# Minibinder variants against a pneumococcal glycosyltransferase

The target was a putative glycosyltransferase from Streptococcus pneumoniae. Its site comprised a tyrosine-rich stretch of strand, with neighbouring loops and helices.

Target sequence: MFGGGAYITFVDSDDWLEHDALDRLYGALKKENADISIGRYNSYDETRYVYMTYVTDPDDSLEVIEGKAIMDREGVEEVRNGNWTVAVLKLFKRELLQDLPFPIGKIAEDTYWTWKVLLRASRIVYLNRCVYWYRVGLSDTLSNTWSEKRMYDEIGAREEKIAILASSDYDLTNHILIYKNRLQRVIAKLEEQNMQFTEIYRRMMEKLSLLP

Starting 94-residue minibinder: MYREIKKLTKKAAKKYGVNANNVVDPPVEIVESMGLNFSEEQIEEIIDDILDLFAAGAKSDDEFVDIPIGNNEAFRFPTKQVQKLLKKEGEEDS

Predicted starting complex, target first:
């Protein structure tokens, strides 16, 4: 580690960084004295040949988000493109990750983990520049790989986040909207597979019926 | 909102004379990237705007068609893929 081994970043094996990503993330973090620096990403869907997120006007501007506004912003960004929800794109102070291991046995582990790190941060800097390329592979798009475990894990991660945030003075509006949206997507997928008679379908319908 | 976007996209596809099965999924992802709390009227307007951009882009010489979603970001489609999305079944026969 450099700088006293004080910082951590994650890169998935199928993705890649822009060549200056770490220099930019570190520079932003130090300039704004932040706990986390966050960049933007482009993504490419290899099966549809579409850029599902593309940064159009990168100007290297920095935005600082502090305190309880961090989780309000996480909700906003999850509606947009989810670049605050993923573990990649970020440079973290190592101390934020102390005693916070990645969940074992969960699918979509970023969704269970990243917001917990954000809750520990006091100051985040958000950089308007693509630092990362996210690749959506054939197995992610064509296979209908939604399993019951993936459906439960995706829904459960958002339930845990809402439960924790509800115990404090946070605005839950966007977090509940996203949870509702994900339930509706799961239910629609189950209907497409003719699974209306399953326990998972009944459970997801019950969860949805409790939301405004 | 998810089901309403799908329903309204199929409605708009009929208005534009395109195959609804080709166009349903991109508008869902695009509209949801803009927000999750739109009225039915707002969703309908957004979908019409998306299809207008696709139609204009499909006729252009540009390599890509960008659908802005705000916040310096867009969905970016190769023009050939947009032309494919808008293709009517048997279009060259009419």
């Amino acid at each position: 580690m450099f700088g006293g081994g004080a910082y951590i970043t994650f890169v998935d094996s199928d993705d890649w960084l822009e060549h200056d990503a770490l220099d930019r993330l570190y520079g932003a973090l130090k300039k704004e004295n932040a706990d986390i620096s966050i960049g933007r990403y482009n993504s490419y869907d290899e099966t549809r040949y579409v850029y599902m997120t593309y940064v159009t006007d990168p100007d290297d501007s920095l935005e600082v988000i502090e305190g309880k506004a961090i989780m309000d912003r996480e909700g906003v960004e999850e509606v947009r493109n989810g670049n605050w929800t993923v573990a990649v794109l970020k440079l973290f102070k190592r101390e934020l990750l102390q005693d916070l291991p990645f969940p074992i046995g969960k699918i979509a582990e970023d969704t269970y983990w990243t917001w917990k790190v954000l809750l520990r941060a006091s100051r985040i800097v958000y950089l308007n520049r693509c630092v990362y390329w996210y690749r959506v592979g054939l197995s992610d798009t064509l296979s209908n790989t939604w399993s019951e475990k993936r459906m439960y894990d995706e829904i459960g991660a958002r339930e845990e986040k809402i439960a924790i945030l509800a115990s404090s003075d946070y605005d839950l509006t966007n977090h509940i909207l996203i949870y509702k949206n994900r339930l509706q997507r799961v239910i629609a997928k189950l209907e497409e597979q003719n699974m209306q008679f399953t326990e998972i379908y009944r459970r997801m319908m019950e969860k949805l019926s409790l939301l405004p | 909102m998810y089901r309403e976007i799908k329903k309204l996209t199929k409605k708009a596809a009929k208005k534009y004379g395109v195959n609804a099965n080709n166009v349903v999924d991109p508008p869902v992802e695009i509209v949801e990237s803009m927000g999750l709390n739109f009225s039915e009227e707002q969703i309908e307007e957004i979908i019409d705007d998306i299809l207008d951009l696709f139609a204009a882009g499909a006729k252009s010489d540009d390599e890509f068609v960008d659908i802005p979603i705000g916040n310096n970001e867009a969905f970016r489609f190769p023009t050939k893929q947009v032309q494919k999305l808008l293709k009517k079944e048997g279009e060259e026969d009419s």

All structures and binding outcomes described here were computed predictions, not measurements.

1. The mutant carried valine in place of Arg3, isoleucine in place of Glu32 and aspartate in place of Glu73. The old residues formed salt bridges with target Glu191, Arg185 and Arg40, respectively. This binder was predicted to fall far short of the parent sequence, meaning the best design so far. No reliable pose emerged, and no single edit could be blamed.

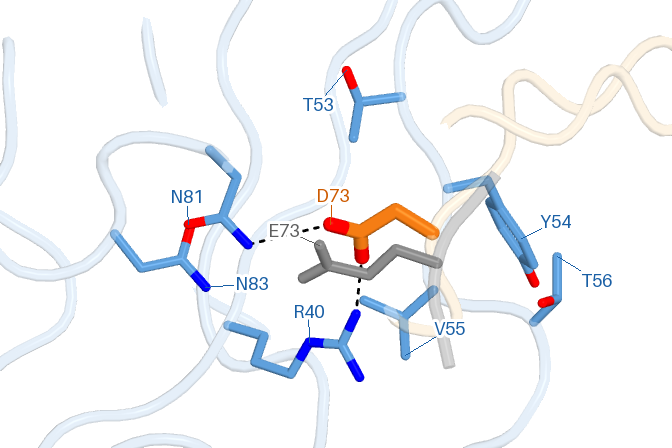
Aspartate (new, orange) in place of Glu73 (old, gray), with target Arg40, Thr53 and Asn81 (blue). Only one of the repeated predictions is pictured each time, with dashes for its possible hydrogen bonds; only those that persist from model to model count as bonds in the text.

2. Aspartate went in place of Glu29, a second-helix residue salt-bridged to target Arg48. The edit made predicted binding stronger and was carried forward. The bridge persisted and binder Gln81 gained a hydrogen bond to the Arg48 backbone, while the binder's first helix lost contacts. The shorter side chain may have let the binder settle differently.

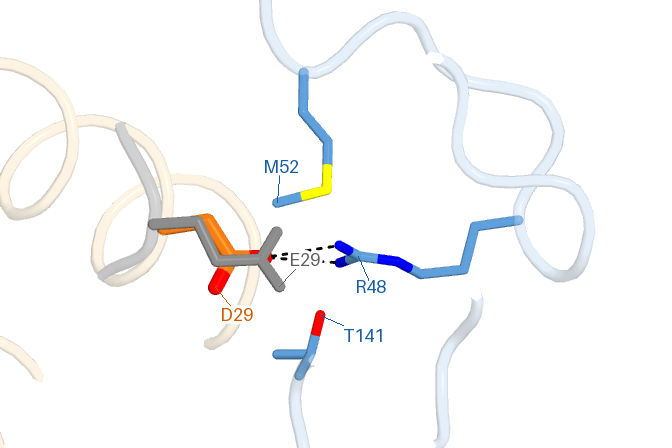
Aspartate in place of Glu29, with target Arg48 and Met52, the old binder overlaid on the new pose.

3. The edits were lysine in place of Arg3, alanine in place of Gly35 and methionine in place of Ala74. Arg3 now lacked a steady partner, Gly35 grazed target Val79, and Ala74 paired backbones with target Tyr54. Of parent sequence and mutant, the better predicted binder was the parent by far. The mutant could not be placed confidently, leaving the cause unresolved.

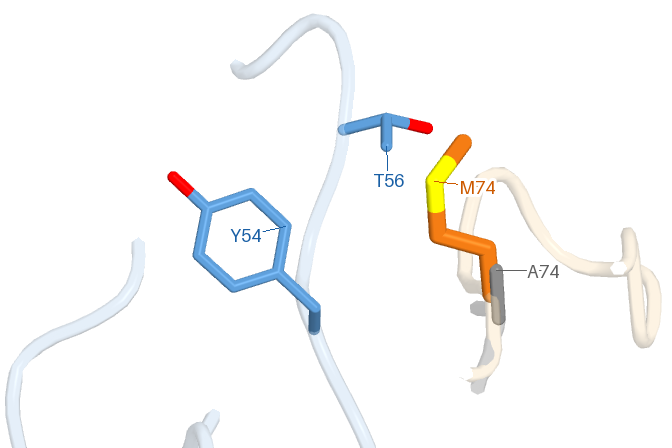
Methionine in place of Ala74, with target Tyr54 and Thr56.

4. Arginine went in place of Glu73, a second-strand residue that contacted target Arg40, Thr53 and Asn81. With this edit, the complex was expected to form about as readily. Arg73 still rested against Thr53 but put a positive charge near Arg40, suggesting that the old salt bridge was dispensable.

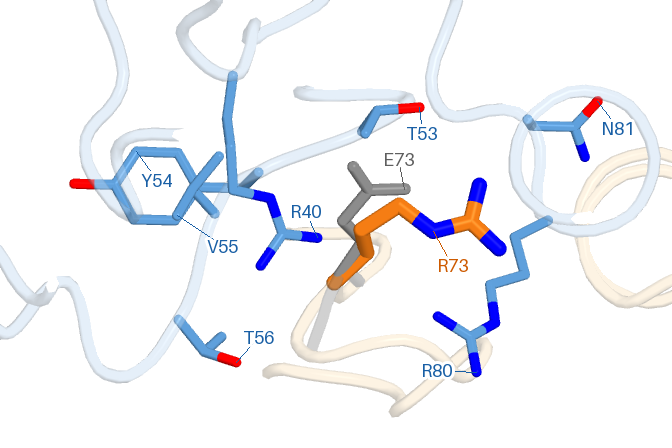
Arginine in place of Glu73, with target Arg40, Thr53 and Asn81.

5. Serine went in place of Arg76, which paired backbones with target Tyr51 and lay against that residue and target Tyr54. Modelling suggested that the binder lost affinity. It adopted another pose, with Ser76 bonded to the backbone of target Tyr7 and Thr9. Arginine's long side chain had probably helped hold the strand in position.

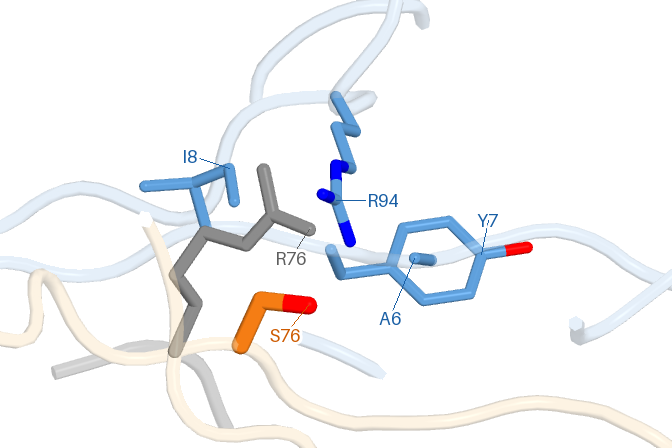
Serine in place of Arg76, with target Tyr7 and Ile8, the old binder overlaid on the new pose.

6. The mutant had leucine in place of Phe64 and serine in place of Pro78. Phe64, in the first strand, leaned on target Tyr51, while Pro78 brushed target Tyr49 and Val50. This binder was predicted to perform far below the parent sequence. It had no dependable pose, perhaps through lost aromatic packing, a looser loop, or both.

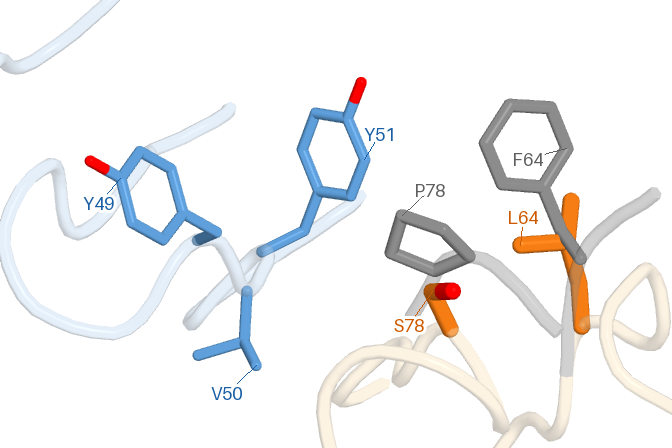
Leucine in place of Phe64 and serine in place of Pro78, with target Tyr49, Val50 and Tyr51.

7. Serine went in place of Asn72, a loop residue whose backbone hydrogen-bonded to target Thr56. The edit made computed binding weaker. Those bonds survived and others appeared elsewhere, so the contacts did not explain the loss.

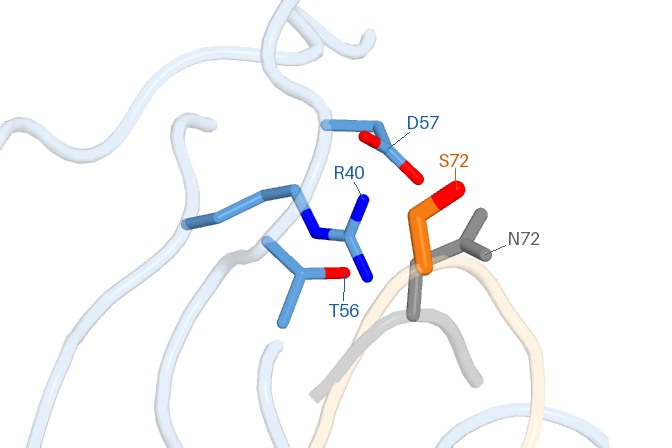
Serine in place of Asn72, with target Arg40, Thr56 and Asp57.

8. The edits were glutamate in place of Asp49, arginine in place of Glu73 and methionine in place of Leu86. Only Glu73 steadily touched the target, at Arg40, Thr53 and Asn81. Of the two designs, the better predicted binder was the mutant, which became the parent sequence. Arg73 hydrogen-bonded to the backbone of target Arg80, and binder Ser33 and Phe75 gained contacts with target Asn81 and Val50, respectively. Since arginine alone had been neutral, the two helix edits or the combination probably mattered.

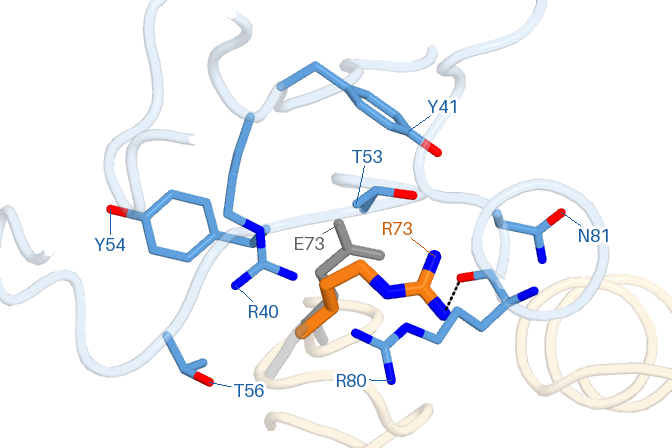
Arginine in place of Glu73, with target Arg40, Thr53 and Arg80.

9. The mutant carried tryptophan in place of Tyr2, isoleucine in place of Ala74 and tyrosine in place of Gln81. Tyr2 grazed target Glu192, and the others bonded to the backbones of target Tyr54 and Arg48. With these edits, the complex was expected to form about as readily. All three added packing, Ile74 against target Tyr54 and Thr56, but losses at binder Phe75 and Arg76 may have offset it.

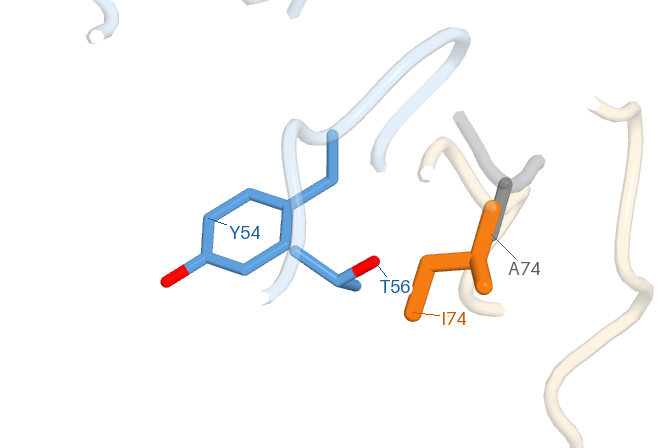
Isoleucine in place of Ala74, with target Tyr54 and Thr56.

10. Tryptophan went in place of Asp29, the salt-bridge partner of target Arg48, and leucine in place of Phe54, a third-helix residue without lasting target contact. Modelling suggested that the binder gained affinity, and both edits were kept. Trp29 lay against Arg48, plausibly because an aromatic ring suits arginine's flat, charged end, though Leu54 could have helped indirectly.

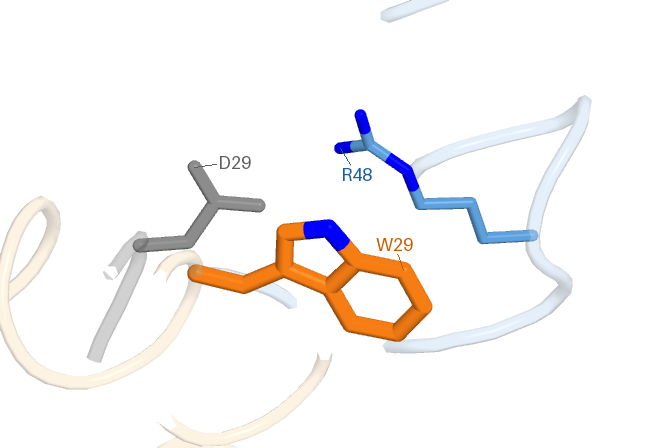
Tryptophan in place of Asp29, with target Arg48.

11. The edits were methionine in place of Trp29, which touched target Arg48, and phenylalanine in place of Ser33, which hydrogen-bonded to target Met52 and Asn81. This binder was predicted to underperform the parent sequence by a wide margin. Met29 touched target Arg48 and Val50, while Phe33 lost the Met52 bond and pressed on target Thr53, which binder Arg73 no longer packed against. Crowding, the lost bond or the missing tryptophan could have been responsible.

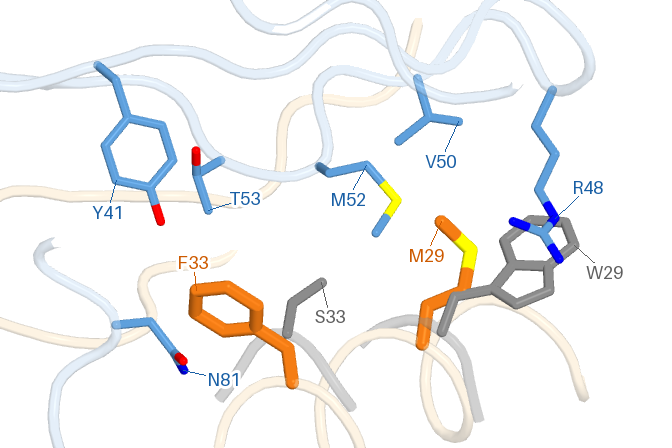
Methionine in place of Trp29 and phenylalanine in place of Ser33, with target Arg48, Met52 and Thr53.

12. The mutant had lysine in place of Trp29, tryptophan in place of Asn72 and leucine in place of Phe75. Trp29 had met target Arg48, Asn72 target Thr56, and Phe75 target Val50 and Met52. The edits made predicted binding much weaker. Without a trustworthy pose, repulsion between lysine and Arg48 was only one possible cause.

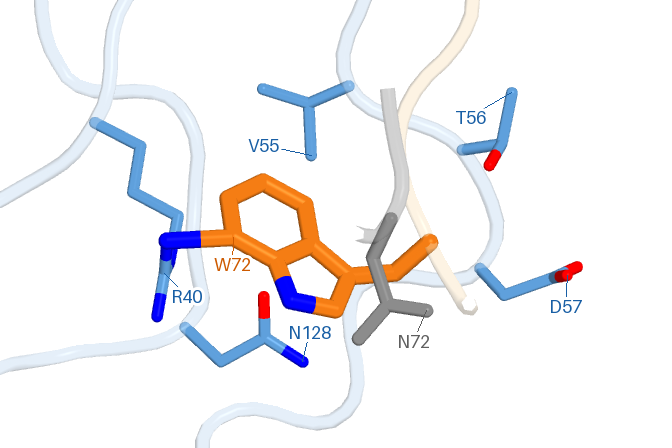
Tryptophan in place of Asn72, with target Arg40, Thr56 and Asp57.

13. The edits were aspartate in place of Trp29, glycine in place of Asn72 and tyrosine in place of Phe77, which had touched target Arg48, Thr56 and Val50, respectively. Of the two designs, the better modelled binder was the parent sequence. Each position kept its partner, but binder Phe75 lost Val50. Removing the tryptophan or making the loop more flexible may have cost affinity.

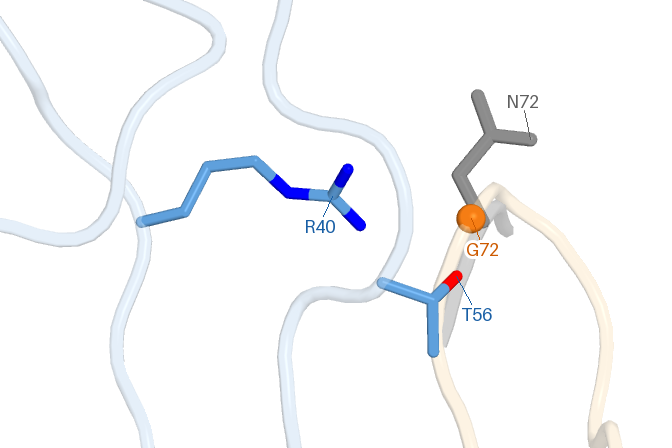
Glycine in place of Asn72, with target Arg40 and Thr56.

14. Leucine went in place of Arg73, which contacted target Thr53 and Arg80, and serine in place of Arg76, which lay on target Tyr51 and Tyr54. With these edits, the complex was expected to form far less readily. No convincing pose resulted. Ser76 had hurt on its own and probably contributed again.

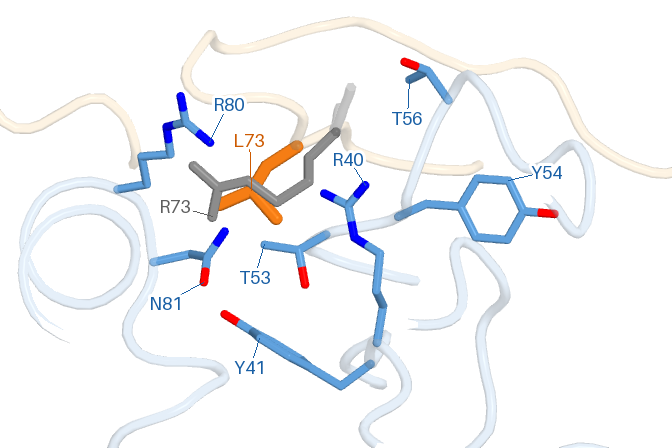
Leucine in place of Arg73, with target Arg40, Thr53 and Arg80.

15. Methionine went in place of Asn71, a loop residue hydrogen-bonded to target Arg40 and Arg80. Modelling suggested that the binder roughly retained its affinity, and the parent sequence stood. Met71 kept the backbone bond to Arg40 and the packing against Arg80, so the hydrogen bonds to Arg80 seemed inessential.

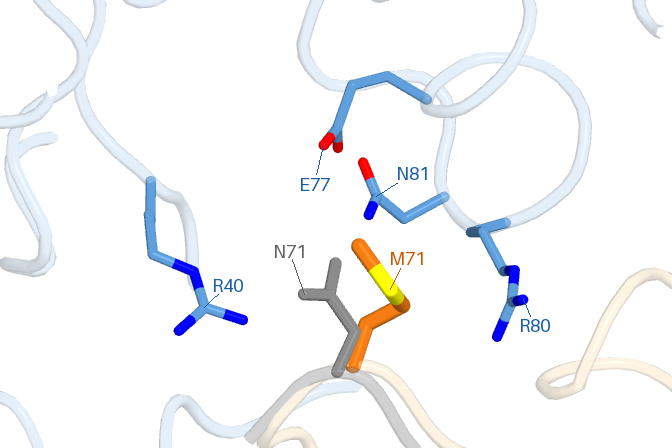
Methionine in place of Asn71, with target Arg40 and Arg80.

16. Glutamine went in place of Arg76, the strand residue resting on target Tyr51 and Tyr54. The binder bearing it was predicted to trail far behind the parent sequence. Its pose was uncertain. As with serine, a shorter, neutral side chain apparently could not replace arginine against the tyrosines.

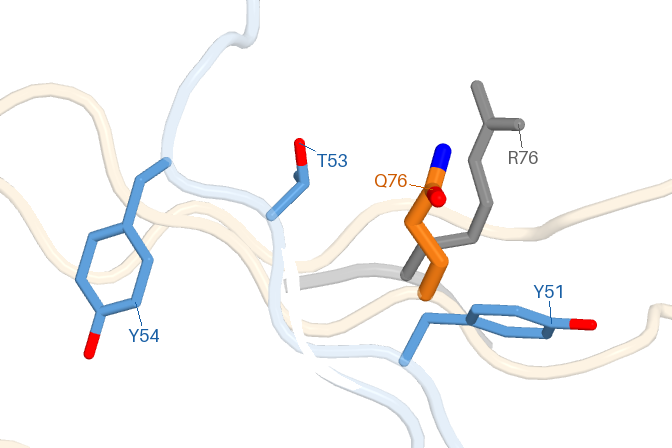
Glutamine in place of Arg76, with target Tyr51, Thr53 and Tyr54.

17. The mutant carried leucine in place of Ser33 and histidine in place of Asn37. Ser33 had hydrogen-bonded to target Met52 and Asn81, and Asn37 to target Asn181 and Gln184. The edits made little difference to predicted binding and were not kept. Leu33 packed against Met52, His37 against Gln184, and binder Glu32 formed a salt bridge with target Arg185, perhaps compensating for the lost bonds.

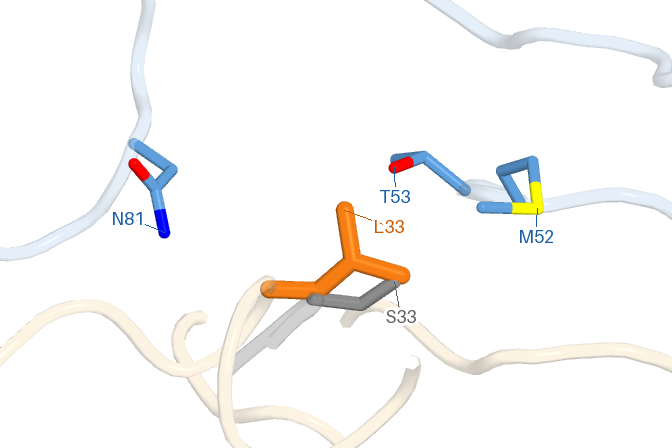
Leucine in place of Ser33, with target Met52, Thr53 and Asn81.

18. Tryptophan went in place of Gln81, a fourth-helix residue hydrogen-bonded to the backbone of target Arg48. Of the two designs, the better predicted binder was the parent sequence. Trp81 traded that bond for contact with target Val50. Tyrosine had also given up the bond, in mutant 9, without a net penalty, so tryptophan's bulk may have mattered.

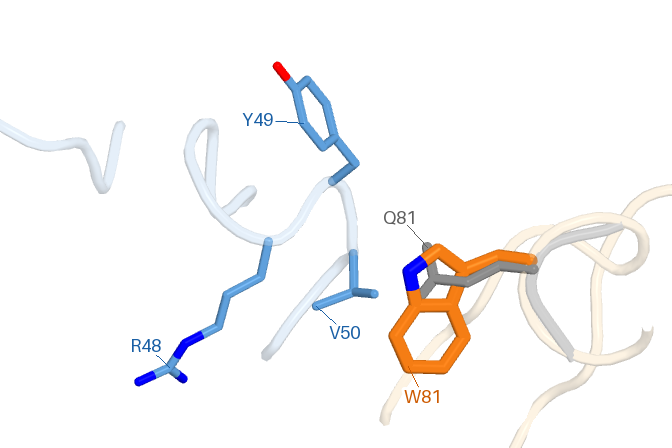
Tryptophan in place of Gln81, with target Arg48, Tyr49 and Val50.

The best design overall was mutant 10, predicted to bind far better than the start. It differed from the start by Trp29, Glu49, Leu54, Arg73 and Met86.

Final sequence: MYREIKKLTKKAAKKYGVNANNVVDPPVWIVESMGLNFSEEQIEEIIDEILDLLAAGAKSDDEFVDIPIGNNRAFRFPTKQVQKLMKKEGEEDS

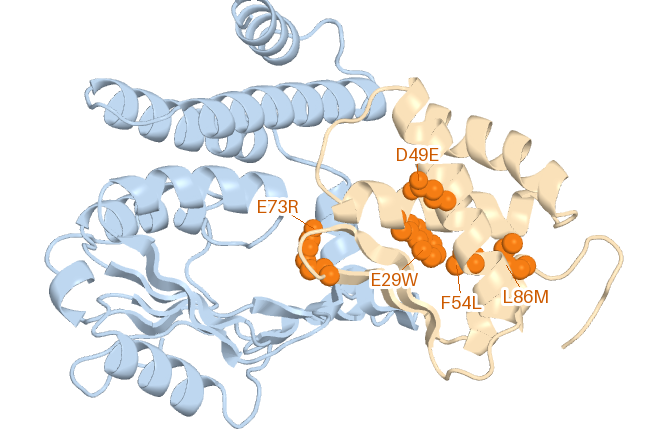
The final complex, with the target pale blue, the binder pale orange and side chains that differ from the start as orange spheres.

The predictions favoured a binder that paired its backbone with target Thr56, Tyr54 and Tyr51 through positions 72, 74 and 76. The clearest side-chain preferences were arginine at 76, against the two tyrosines, and asparagine over serine at 72. Binder Phe64, Phe75 and Phe77 covered target Val50 to Met52 with aromatic rings, though none was tested alone. Near target Arg48, the models preferred hydrogen-bonding glutamine to tryptophan at binder position 81. At 29, aspartate beat glutamate, and tryptophan did better still when accompanied by Leu54.

Binder position 73 accepted either glutamate or arginine, and 71 accepted methionine. The predictions argued against shorter, neutral residues at 76 and, less certainly because the edits came in groups, against phenylalanine at 33 or leucine at 64 and 75.